Fitting a Nanobody to a Helical Patch on an Ester Cyclase

A helical surface rich in alanine and leucine, with charged residues among them, poses a problem of fit: a binder has to cover low nonpolar relief without burying charges unpaired. The site considered here, on an ester cyclase from Chloroflexota, was of this kind.

Target sequence: MDATGSIAELLDRLNQAWNSHDLAQVLPFYADDYEGTDVGVAAPLKGRAALASMLAGYWQAFPDLAFAELERIVEGNRVAIVWVAHGTHRGPIMNIPPSGRKLEVTGVSILLIEDGLVRRGRYIWDVAGVLRKIGLLPDLA

Starting nanobody: DVQLQASGGGSVQAGGSLRLSCVASQNISSMDFVGWYRQVPGSQRERVALIVEDVPFYAGSVEGRFTISRDNAKNSIYLQMNNLKPEDSAVYYCRAYKRKDYWGQGTQVTVSS

In silico complex, binder last:
Amino acid sequence: MDATGSIAELLDRLNQAWNSHDLAQVLPFYADDYEGTDVGVAAPLKGRAALASMLAGYWQAFPDLAFAELERIVEGNRVAIVWVAHGTHRGPIMNIPPSGRKLEVTGVSILLIEDGLVRRGRYIWDVAGVLRKIGLLPDLA
Amino acid sequence: DVQLQASGGGSVQAGGSLRLSCVASQNISSMDFVGWYRQVPGSQRERVALIVEDVPFYAGSVEGRFTISRDNAKNSIYLQMNNLKPEDSAVYYCRAYKRKDYWGQGTQVTVSS
């Protein structure tokens, strides 16, 4: 992949796939040796199955989960996407039973793209903010 | 090129069981993922179950009742369907993916109340 327009198109399609809640739409964007991290998951994500498990877990917890891009930075084959996600807490997450509360959380995806596929990803988001919204931490004022 | 042949559909009463089979013409162990989808007339196909790197994933509506498996030696993908409900009535399609999609021809499942 040699054009910024090609990476931009890939990123747009990837966001649509994440918002589809369909593993079969998401997984073709990822390399078979994908490795990544997510601040809400204790262990590194190794392989497509680990990524799929993370997504399935978040979609179970927030069946209406939706991401909107706030900002995008592209440098060669490295990408940072700042996003906001909205959802309603209707399933268990991190062993916390559903609260029914609506959530908004900001995060960043840092991706390495090789051969037209996401090979590495780091997902950093406001875990403490989520815990406050569901009533497990006090508000900061 | 991979060809998939689905079978095992039929008619059963609610609460019954069926086992679907899908035989591939080539080695399925090399596929990135394999699975079962279903379609009711007038709707899009929906994912029922998927195996990714030997880990199964299920739609919420079938979890605990359906089990996906594969047998690499027989180039086959299976869907064991227990405690069937009328809402499970659909044409069931097997799927395999490696760089492109391969779909079976479908097998009809009909569950009467």

Structures and outcomes alike were computed, not measured, with each change in binding reflecting a model's assessment of the predicted interface. Residues are numbered sequentially along each chain, not by an antibody scheme.

In the first trial, with Val55Lys, the binder was predicted to bind about as before. In its CDR2 loop, Val55 had rested against target Ala49, whereas lysine formed a hydrogen bond to target Ser53. Exchanging a nonpolar contact for a polar one seemed an even trade, and the starting design was retained.

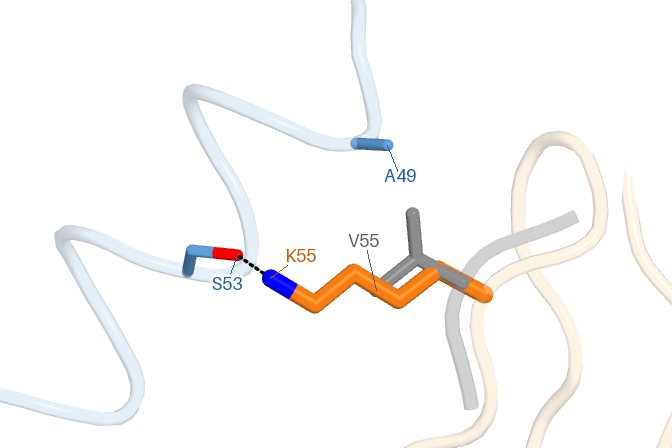
Val55Lys near target Ala49 and Ser53, with the old side chain gray, the new one orange and target residues blue. In every panel, a dashed line is a polar contact in that particular model; the description keeps to bonds found in a majority of the models.

Under Ile28Val and Met31Phe together, predicted affinity moved upward, and both edits were carried forward. Neither CDR1 position made lasting contact with the target before or after. The contacts therefore did not explain the gain, and neither edit could be credited alone.

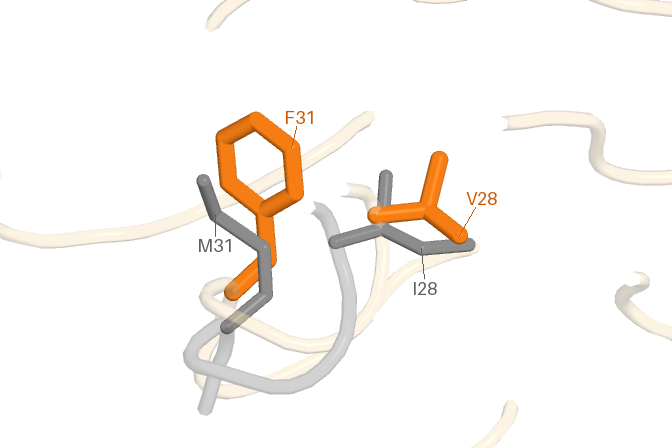
Ile28Val and Met31Phe, with no target residue near enough to draw.

Lys100Arg was computed to be binding-neutral and was not kept. The edit preserved a positive charge in CDR3, at a position where neither side chain engaged the target consistently.

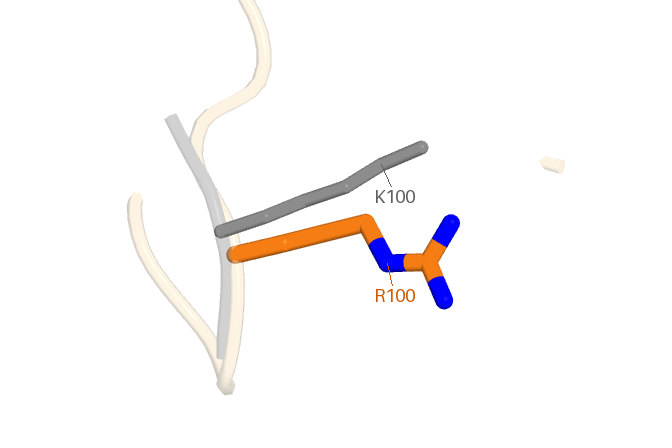
Lys100Arg, with no target residue within drawing range.

Given Glu53Asn and Arg95Tyr, modelled binding dropped sharply, and the pair was discarded. Binder Glu53 had lain against target Gly47, Arg48 and Ala49, hydrogen bonding to the backbone of the latter two, while Arg95 in CDR3 only grazed target Ala24. The variant could not be placed reliably. A carboxylate suits the exposed backbone amides at the start of a helix, so the shorter, neutral asparagine may have served poorly, although the tyrosine could also have been responsible.

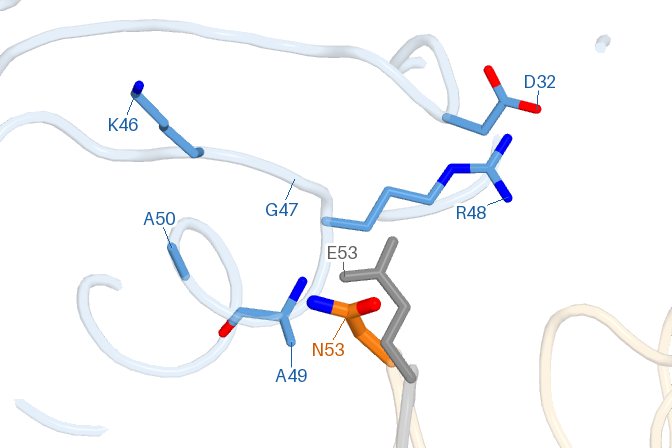
Glu53Asn laid onto the earlier pose, near target Asp32 and Lys46 through Ala50.

For the Arg99Val variant, expected affinity decreased relative to the best design so far, so arginine stayed. This CDR3 residue had held no stable target contact, yet replacing it left the binding pose uncertain. Its contacts at this stage offered no explanation.

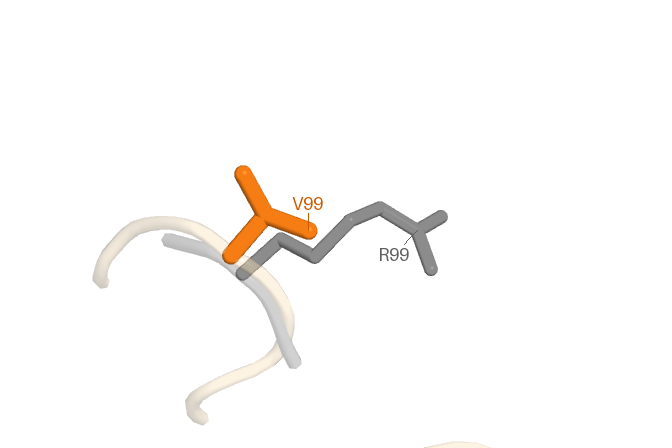
Arg99Val, with no target residue close enough to show.

Carrying Phe57Leu, the binder was predicted to bind far less readily, and the edit was rejected. The CDR2 phenylalanine had covered target Leu23, Ala52, Ser53 and Ala56, but with leucine no dependable pose emerged. Because leucine is also nonpolar, this suggested that a patch of mostly small side chains needed the breadth of a ring as well as hydrophobicity.

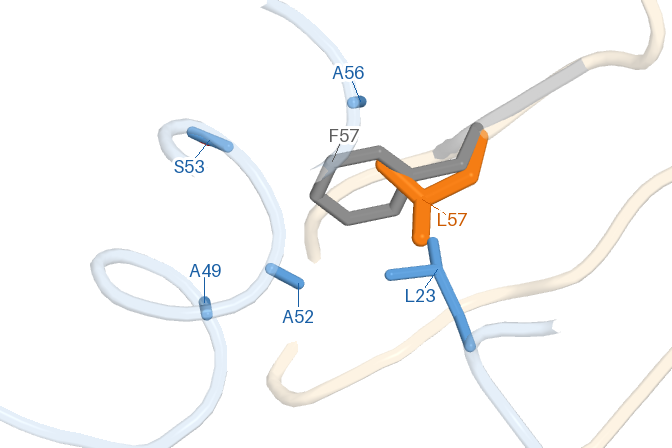
Phe57Leu laid onto the earlier pose, near target Leu23, Ala49, Ala52, Ser53 and Ala56.

Under Phe57Val and Tyr97Asn, computed affinity moved steeply downward, and neither was kept. The pair removed both the CDR2 ring and the CDR3 ring that had leaned on target Pro28, leaving no well-defined complex. The change at binder position 57 might have sufficed, so the cost of losing Tyr97 remained unknown.

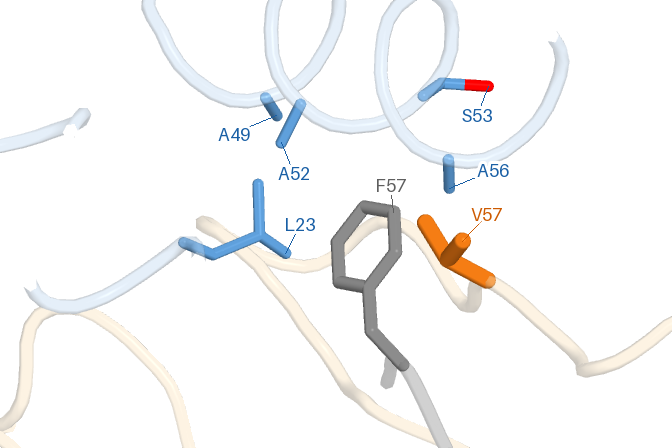
Phe57Val beside target Leu23, Ala49, Ala52, Ser53 and Ala56.

Val34Met greatly helped predicted binding and joined the best design so far. Neither residue at this CDR1 position held a contact with the target, but the interface changed elsewhere. Binder framework residue Arg47 gained a salt bridge to target Asp22, while binder Glu53 lost its backbone hydrogen bonds and its packing against target Arg48. The longer methionine may have acted indirectly, by adjusting the packing beneath the loops.

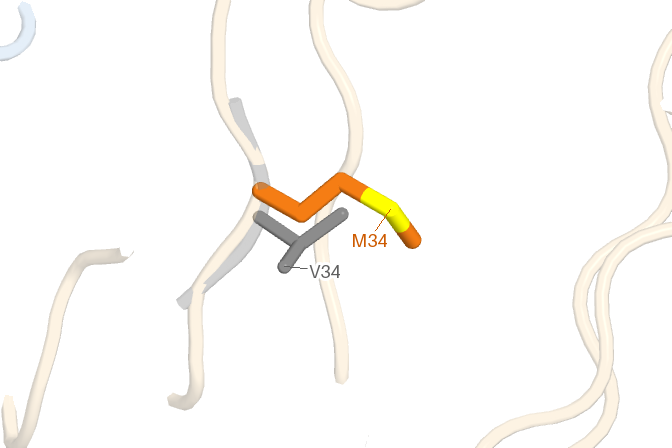
Val34Met, with no target residue near enough to appear.

Given Asp32Phe and Glu53Asp, expected binding dropped greatly, and both were set aside. Binder Asp32, in CDR1, had formed a salt bridge with target Arg48, and binder Glu53 had still touched target Ala49. The variant had no trustworthy pose. Phenylalanine cannot replace an ion pair, which was a plausible cause, but the effect of shortening Glu53 was not separated from it.

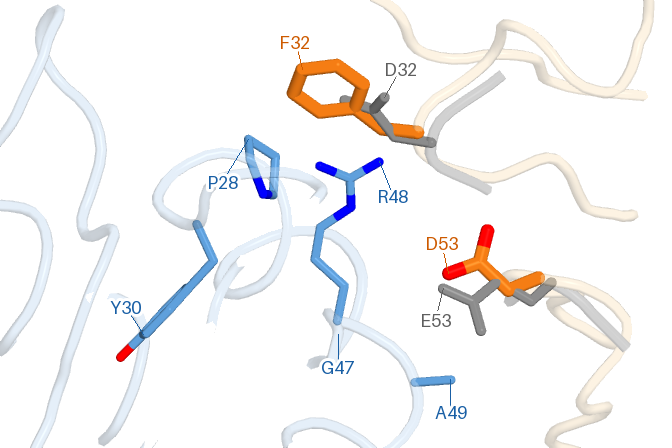
Asp32Phe and Glu53Asp near target Pro28, Tyr30, Gly47, Arg48 and Ala49.

For the variant with Phe33Leu and Glu53Tyr, modelled affinity decreased far below that of the best design so far, which stood. In CDR1, Phe33 had spanned target Ala24, Leu27 and Pro28, a nonpolar cluster well suited to a ring. The new complex could not be settled with confidence. Reduced coverage there, a bulky tyrosine beside target Ala49, or both could have accounted for the loss.

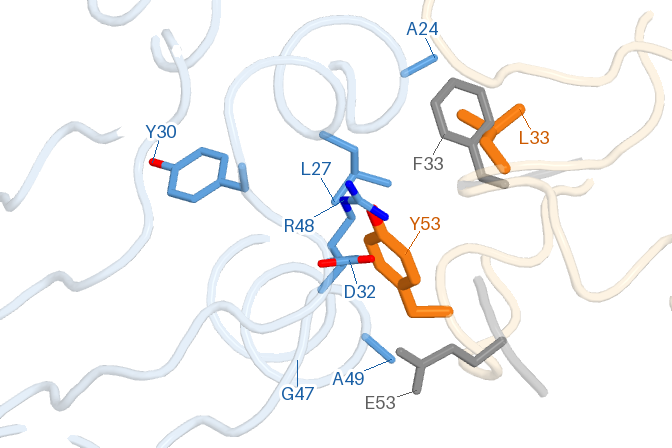
Phe33Leu and Glu53Tyr laid onto the earlier pose, near target residues including Ala24, Leu27, Arg48 and Ala49.

With Val55Lys tried again, the binder was predicted to bind more readily, and the edit was kept. Lysine gave up valine's contact with target Ala49 and only brushed target Ser53, but the whole pose shifted. Binder Asp32, Phe33 and Val52 gained packing against target Leu27, Leu23 and Ser53, respectively. In exchange, binder Asp32 lost its packing against target Arg48 while keeping the salt bridge, binder Phe33 left target Pro28, and binder Arg47 lost its bridge to target Asp22. The gain probably came from this reseating. An edit that had been neutral in the starting sequence thus depended on the changes around it.

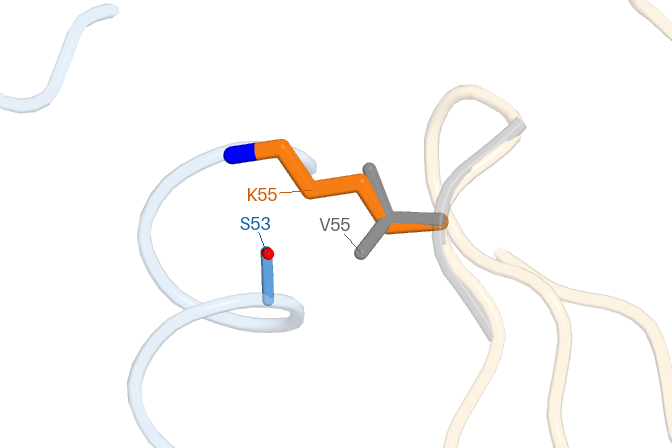
Val55Lys near target Ser53, with the old binder laid onto the new pose.

Under Leu50Arg, predicted affinity moved downward, and leucine was retained. This CDR2 residue had lightly touched target Leu23 and Ala56, whereas arginine hydrogen bonded to the backbone of target His21 and lay against target Trp59. The new contacts may not have repaid the cost of drawing a charge out of water beside a nonpolar patch.

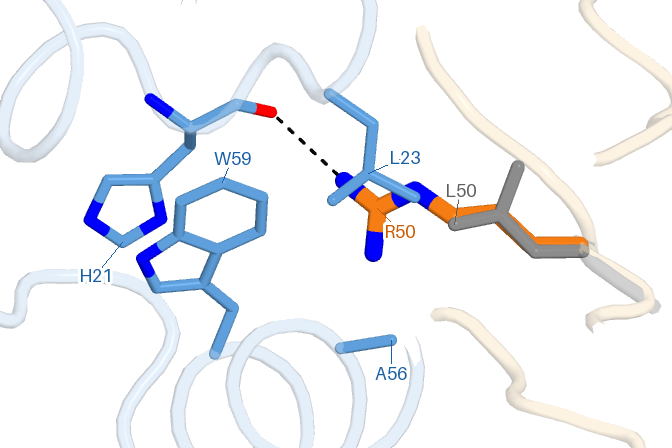
Leu50Arg among target His21, Leu23, Ala56 and Trp59.

Together, Lys55Asn and Phe57Tyr hindered modelled binding and were not adopted. Asparagine skimmed target Ser53 as lysine had. Tyrosine preserved the ring's contacts, by then with target Ser53, Ala56, Gly57 and Gln60, and added a hydrogen bond to the Ser53 backbone. The contacts did not explain the decline, although partly burying a hydroxyl or removing the lysine could have contributed.

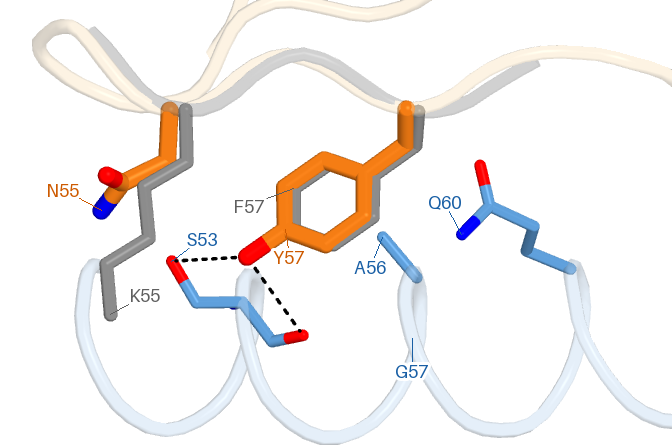
Lys55Asn and Phe57Tyr beside target Ser53, Ala56, Gly57 and Gln60.

Given Phe57Leu and Tyr97Asp, computed binding dropped steeply, and the pair was discarded. Binder Phe57 had lain along the target helix from Ser53 to Gln60, and binder Tyr97 against target Ala24 and Leu27. No reliable arrangement remained. This agreed with the earlier losses of the Phe57 ring, and a carboxylate facing nonpolar residues may have added to the cost.

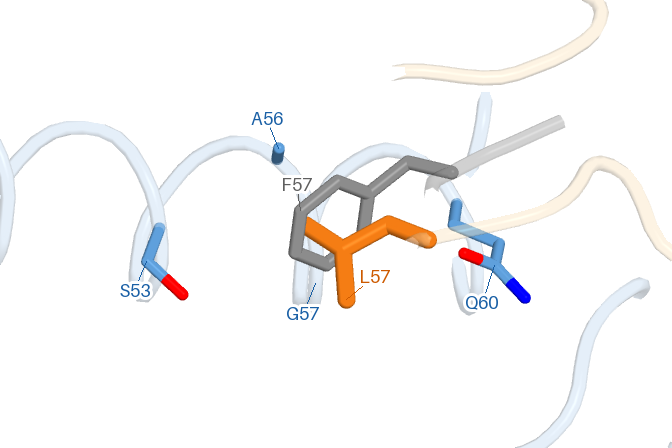
Phe57Leu beside target Ser53, Ala56, Gly57 and Gln60.

For the variant with Asp32Phe and Val52Ile, expected affinity decreased greatly, leaving the best design so far unchanged. Binder Asp32 had touched target Leu27 and paired with target Arg48, while binder Val52 had nestled against target Ala49, Ala52 and Ser53. The variant's placement was uncertain. Loss of the salt bridge was again a likely cause, though the larger isoleucine might also have crowded the helix.

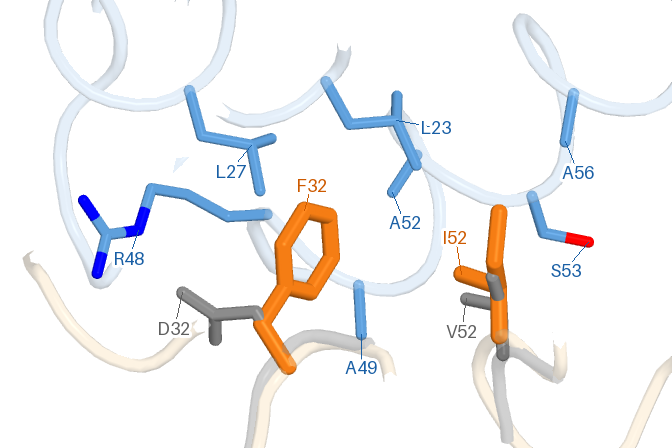
Asp32Phe and Val52Ile laid onto the earlier pose, near target residues including Leu27, Arg48, Ala49, Ala52 and Ser53.

The best design overall carried Ile28Val, Met31Phe, Val34Met and Val55Lys. It had a confidently modelled interface and was predicted to bind far better than the starting nanobody.

Final sequence: DVQLQASGGGSVQAGGSLRLSCVASQNVSSFDFMGWYRQVPGSQRERVALIVEDKPFYAGSVEGRFTISRDNAKNSIYLQMNNLKPEDSAVYYCRAYKRKDYWGQGTQVTVSS

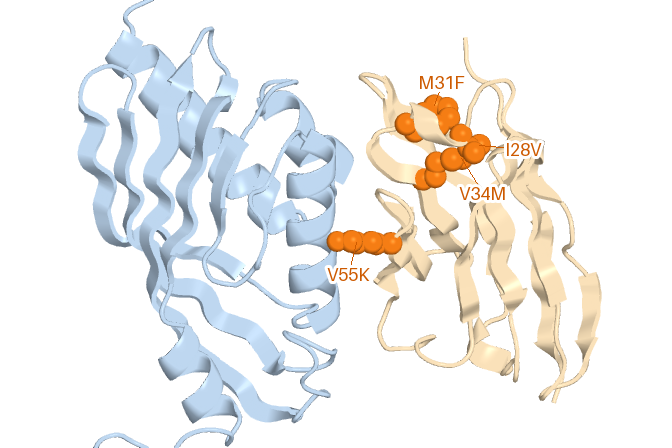
The final complex, with the target pale blue, the binder pale orange and side chains that differ from the start as orange spheres.

The predictions favored a nonpolar center built from binder Phe33 and Tyr97 over the target helix bearing Ala24 and Leu27, with compact Val52 and the Phe57 ring along the helix bearing Ser53. Binder Glu53 rested on target Ala49. Complementary charges surrounded this center, with binder Asp32 paired to target Arg48, binder Arg95 to target Asp22, and binder Arg99 to the target's own Asp32, although binder Lys98 and Arg99 also lay near the like charge of target Arg48. Hydrogen bonds joined binder Arg47 to the backbone of target His21, and the backbone of binder Tyr58 to target Gln60.

In the binder, the predictions disfavored a smaller aliphatic residue at 57, arginine at 50 and valine at 99. On the less direct evidence of paired edits, they also favored keeping the acids at 32 and 53 and the rings at 33 and 97. Every predicted gain came from preserving the main contact residues while editing positions that ended up touching the target lightly or not at all.